# Substitutions in a minibinder against a CoA-binding domain protein

The target is a CoA-binding domain-containing protein from Flavobacteriaceae.

Target sequence: MTDKKTLVMGASLKPRRYSYLAVKRLVNNGFETVGFGRVGGTLESAKITSNLEEIKRIQDIHTITLYLNKNNQEPYYEFIQNLLPKRVIFNPGTENPEFEAELREAGIEAIQACTLVMLAAGTY

Starting binder sequence: EMKVKDFLLGEDEDGDLILMVDVYDPDEKDPDPATYAVFAKASNIAKGEVDLEFLEVPSVFSKEVVEMIRRETIEFVQSLLQ

Predicted structure:
């Protein structure tokens, strides 16, 4: 297992969604992966849940990658910060400069990047 | 017919350009439209060349769609070298 355990927020079981592809690629690259989305299920070895309480029990989430637009992020600001990830990735269309600044003040790296490109490039 | 919407760029450890080509169907009416991605690597950029290799292409894309994407991707990378 690699050391960058990843939470995908906005995860989907629809095969043609970028968040679906992200979960699949994270697992295939050897990252322990969990998803949070509206519909629960299993994708590869990753569990996708709609229940935040299940995620709160997970230790050592290193990276949170967001597939939620700015408005849909608002309910999760405290939840994300309380997980204390090393970094949060804001994929295209999810940019949130105000929340990014709050994360940085809390010592959490905030990155505007495409997770799929980072994985393809080997820079994840 | 499928169209290129955007290019998202990264650089690998060897300095080669990694592209995700965002492709869409302009005829799709679904309010939750499908997304398609093509992954490519462009090498020899430092020499002013564009040696494009597809890393992953959706299997549903026709030969004609793949060739359109190749052409547009090469043109895009060439424009970055200008």

All structures and binding outcomes here are computed predictions, not assay results.

## Step 1: F39N

What does F39N do to binding?

It greatly weakens predicted binding. F39, on binder strand 3, rests against the target's helical residues L21, R25, L116 and A120. With asparagine, no reliable complex emerges, probably because a small polar group cannot cover this largely nonpolar patch. The starting design remains the incumbent, the best so far.

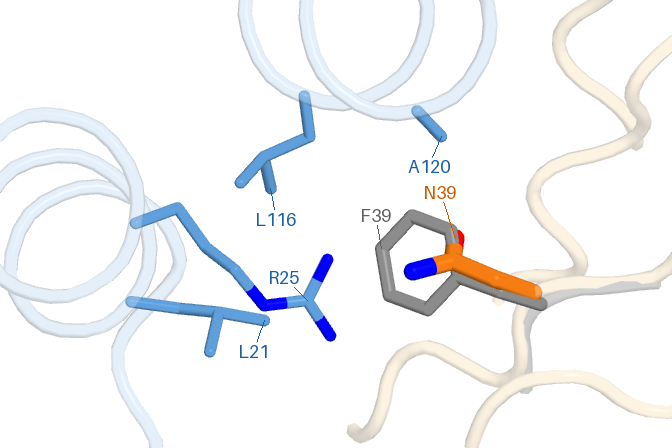
F39N is overlaid on the earlier pose, with the old side chain gray, the new one orange, and target L21, R25, L116 and A120 blue. Here and below, any dashes link polar atoms that lie close in one sampled model; the description keeps to bonds found in a majority of the models.

## Step 2: F39E

Relative to the incumbent, is F39E a tighter or a looser binder?

Looser, by prediction, and its placement is uncertain. Glutamate could in principle pair with target R25, but that apparently cannot replace the ring's nonpolar contacts. F39 stays.

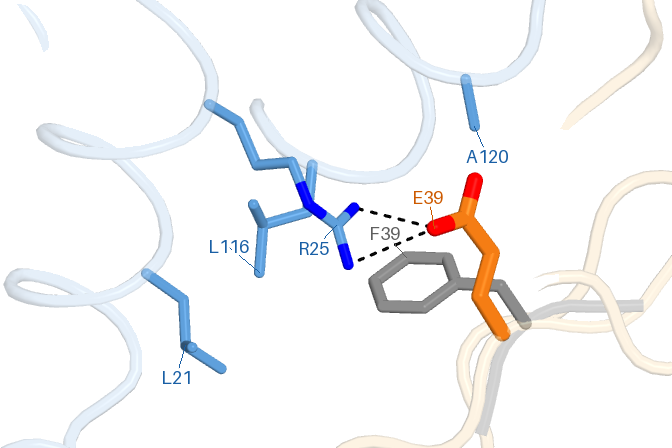
F39E is shown with target L21, R25, L116 and A120.

## Step 3: D12L

Suppose you are considering ordering D12L. Does it bind better or worse than the incumbent?

Neither; predicted binding is about the same. Both side chains meet target A121 from binder strand 1, while binder F39 loses contact with target L21. Extra hydrophobicity here brings no evident gain, and D12 stays.

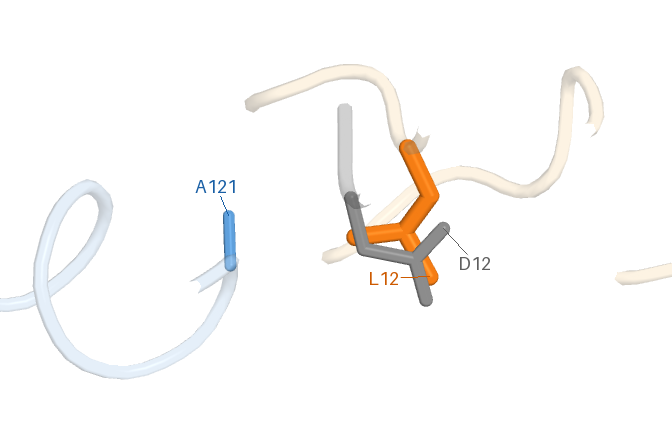
D12L is shown beside target A121.

## Step 4: E13L, I18E and M20I

Up, down or flat: how do E13L, I18E and M20I together affect binding?

Far down in the prediction, with no dependable pose. In the incumbent, loop residue E13 only grazes the target. On binder strand 2, I18 contacts target A120 and A121, and M20 contacts target Y18, C114 and L116. Burying a charge at binder position 18 is a plausible cause, though it is not isolated here. None is kept.

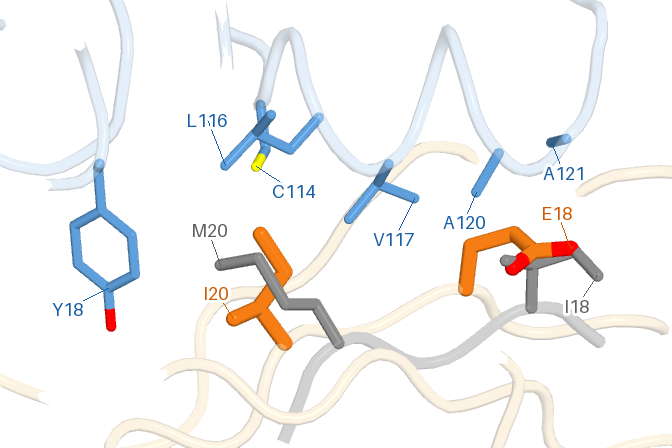
M20I and I18E appear with target Y18, C114, L116, V117, A120 and A121.

## Step 5: D22H

Does binding get worse or better with D22H?

Worse, the prediction suggests. D22, on binder strand 2, lies against target Y18 and hydrogen-bonds to it. Histidine leaves the binder without a convincing placement, perhaps because its bulkier ring cannot reproduce that bond. D22 stays.

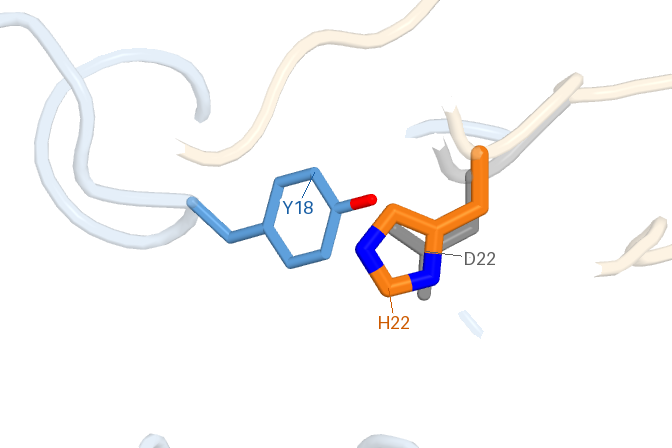
D22H is shown beside target Y18.

## Step 6: L8F

What does L8F do to binding?

It greatly strengthens predicted binding. On binder strand 1, leucine touches target P92, whereas phenylalanine reaches both P92 and C114. Binder I18 also gains contact with target V117. The larger ring seems to fill space against these target loops, and the variant becomes the incumbent.

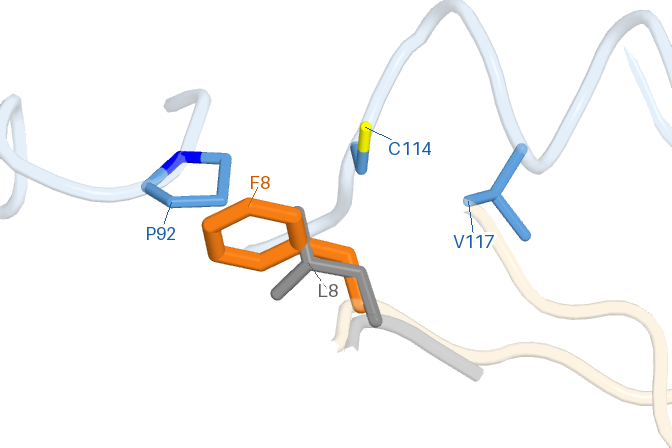
L8F appears with target P92, C114 and V117.

## Step 7: T35F, Y36I and F39L

Is the variant with T35F, Y36I and F39L tighter or looser than the incumbent?

Looser, as modelled. All three lie on binder strand 3. F35 touches target R16 but lacks threonine's hydrogen bond to its backbone. I36 meets target R16 and R17 but loses a backbone hydrogen bond to target Y18, and L39 no longer reaches target A120. Binder F8, M20 and D22 also shed contacts, so the damage may be shared. The set is dropped.

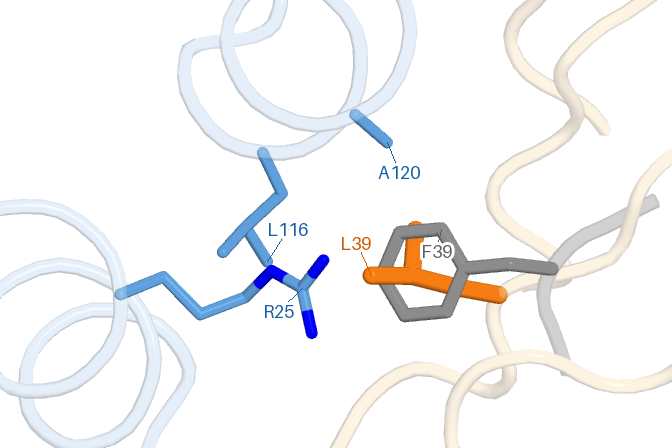
F39L is shown with target R25, L116 and A120.

## Step 8: F8I, T35D and E56Y

If you ordered the variant with F8I, T35D and E56Y, should you expect better or worse binding?

Much worse, by prediction, with no reliable complex. The substitutions remove the binder's ring against target P92 and C114, its threonine bonded to target R16, and its strand 4 salt bridge to target R25. Any of these losses could matter, and the incumbent stands.

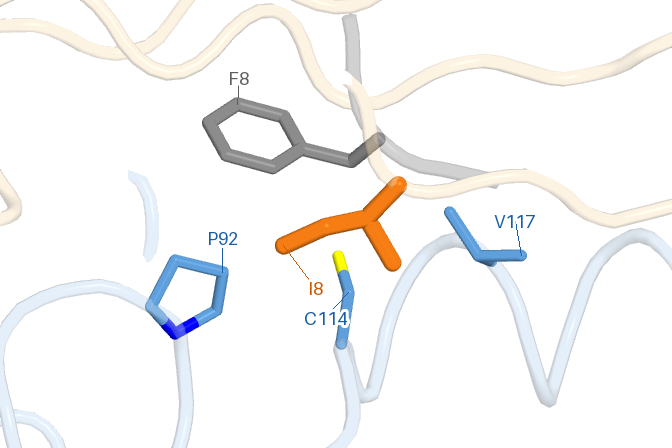
F8I appears with target P92, C114 and V117.

## Step 9: A34W

Up, down or flat: how does A34W affect binding?

Flat, as computed. Alanine in this binder loop touches target R16, and tryptophan adds target P15. The extra contact may be too exposed to contribute much, and A34 stays.

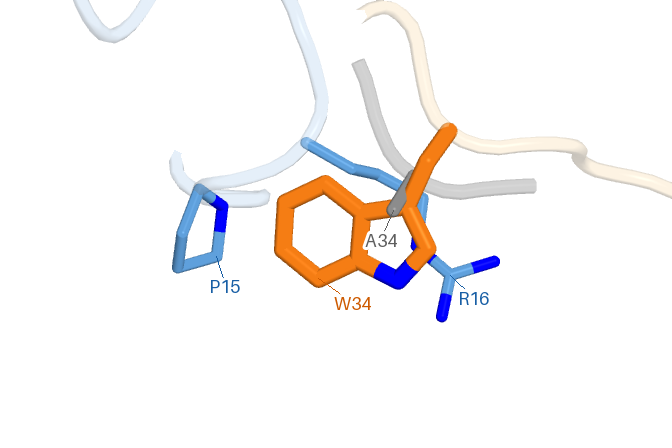
A34W is shown beside target P15 and R16.

## Step 10: I18V

Does binding get worse or better with I18V?

Most likely neither; predicted affinity holds steady. From binder strand 2, valine reaches target V117, A120 and A121 just as isoleucine does, so a smaller branched hydrophobe appears sufficient. I18 stays.

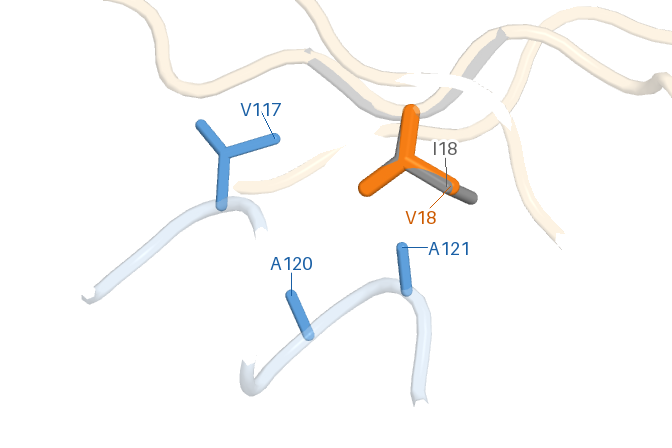
I18V appears with target V117, A120 and A121.

## Step 11: L9Y

What does L9Y do to binding?

It strengthens predicted binding. Either side chain on binder strand 1 only brushes target V117, so direct contacts do not explain the gain. Binder T35 gains a backbone-to-backbone hydrogen bond with target R16, which may reflect an indirect effect. Y9 joins F8 in the incumbent.

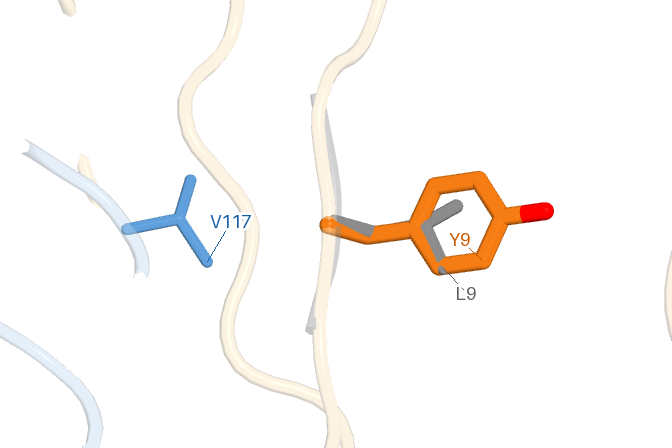
L9Y is shown near target V117.

## Step 12: D12N, M20L and P33L

Relative to the incumbent, do D12N, M20L and P33L make a tighter or a looser binder?

Tighter, by prediction. Binder N12 still meets target A121, and L20 keeps target Y18 and L116 while losing C114. In the binder loop, where proline has no steady contact, L33 lies against target R16 and bonds to it through the backbone.

Binder D32 also gains packing against target K14, while binder A34 and T35 lose their links to R16. Replacing proline frees a backbone NH and may let the loop settle differently, but no single substitution can take the credit. All three enter the incumbent.

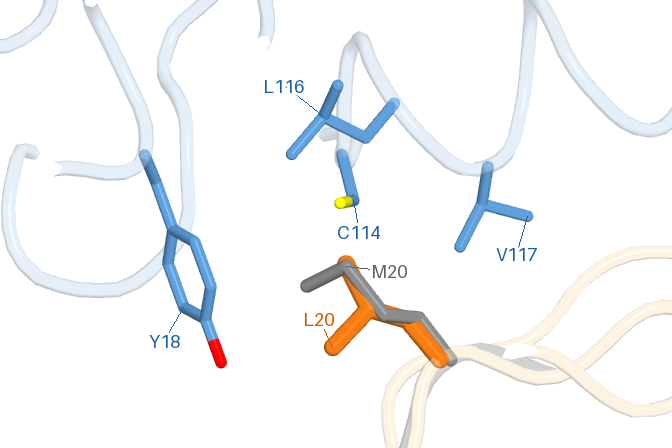
M20L appears with target Y18, C114, L116 and V117.

## Step 13: E11D, E13D and D22E

You are weighing an order for the variant with E11D, E13D and D22E. Does it bind better or worse?

Worse; predicted binding drops. Binder D11, on strand 1, and D13, in a loop, only skim the target. E22 keeps the hydrogen bond to target Y18, but binder T35 and A37 lose contact with that ring. The longer glutamate may disturb the fit there, though its effect is not isolated. None is kept.

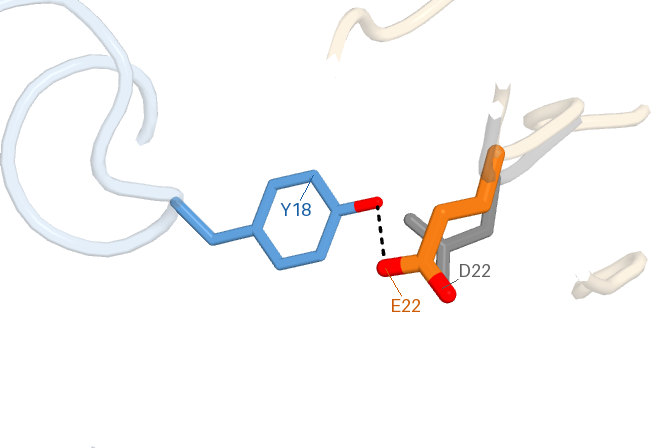
D22E is shown beside target Y18.

## Step 14: L33Y

Up, down or flat: how does L33Y affect binding?

Flat, in the prediction. Tyrosine preserves this loop position's packing and backbone hydrogen bond with target R16, suggesting that the exact side chain is secondary. L33 stays.

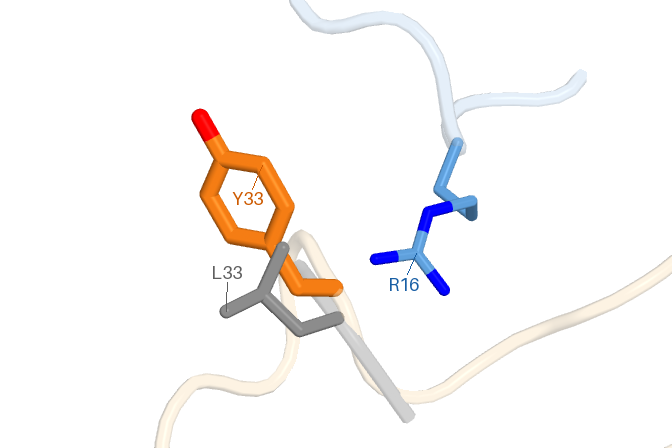
L33Y is shown beside target R16.

## Step 15: E56R

Does binding get worse or better with E56R?

Far worse, as modelled. The salt bridge from binder strand 4 to target R25 gives way to neighboring positive charges, which probably repel. Binder T35 also loses target Y18, and binder F39 loses target A120. E56 stays.

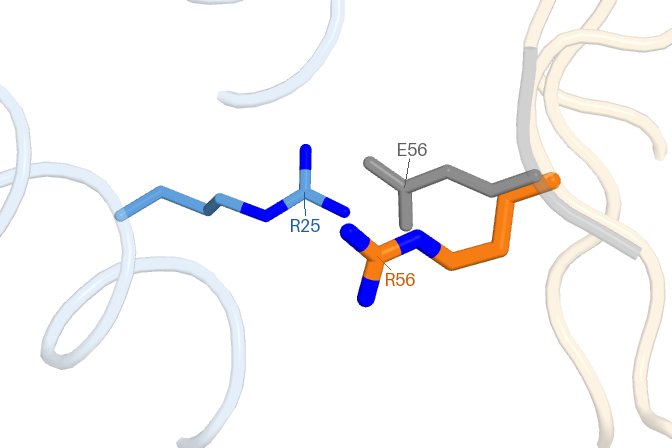
E56R appears with target R25.

## Step 16: I18D

What does I18D do to binding?

It sharply weakens predicted binding and leaves no trustworthy pose. Binder I18 sits against target A120 and A121, whose methyl groups cannot compensate a buried charge. That would explain why valine is tolerated and aspartate is not, and it fits the variant containing I18E. I18 stays.

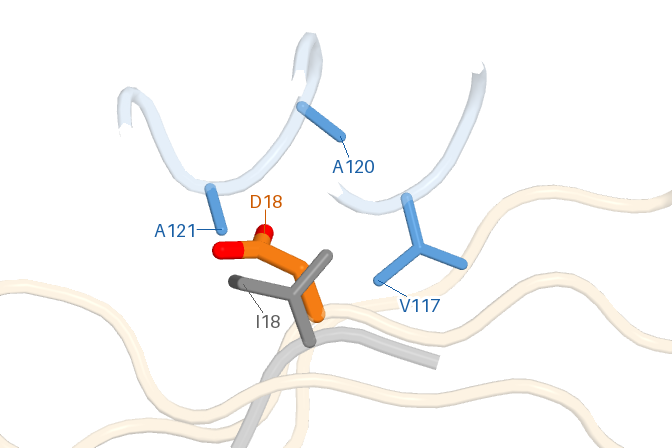
I18D appears with target V117, A120 and A121.

## The final design

The best design overall comes from step 12. It carries L8F, L9Y, D12N, M20L and P33L, has a confidently modelled interface, and is predicted to bind far better than the start.

Final binder sequence: EMKVKDFFYGENEDGDLILLVDVYDPDEKDPDLATYAVFAKASNIAKGEVDLEFLEVPSVFSKEVVEMIRRETIEFVQSLLQ

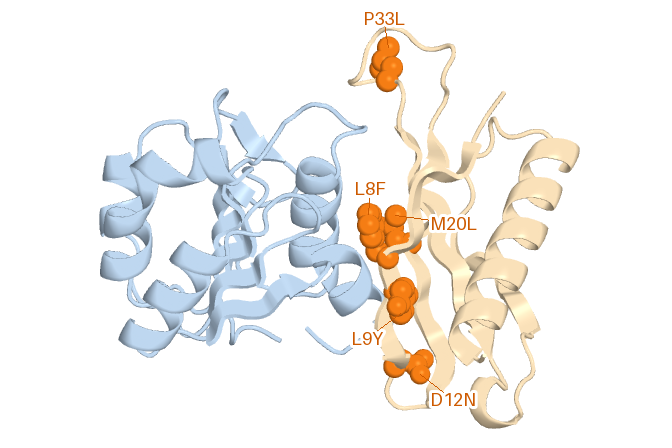
The whole final complex shows the target in pale blue, the binder in pale orange, and side chains that differ from the start as orange spheres.

## What this target wants from a binder

The predictions favor a nonpolar face on the binder's strands. That means aromatic F8 against target P92 and C114, aromatic F39 against target L21, R25, L116 and A120, and isoleucine or valine at position 18 against target A120 and A121. Leucine or methionine at binder position 20 covers target Y18 and L116. Tyrosine is favored over leucine at binder position 9, for unclear reasons.

Around that face, they favor acidic binder residues with specific target partners: D22 for Y18, E56 for R25, and D32, never varied here, for K14 and R17. Binder position 33 accepts leucine or tyrosine beside target R16.

They disfavor an acidic residue at binder position 18, asparagine or glutamate at 39, a positive charge at 56, and histidine or possibly glutamate at 22. Added hydrophobic bulk at 12 or 34 brings no predicted benefit.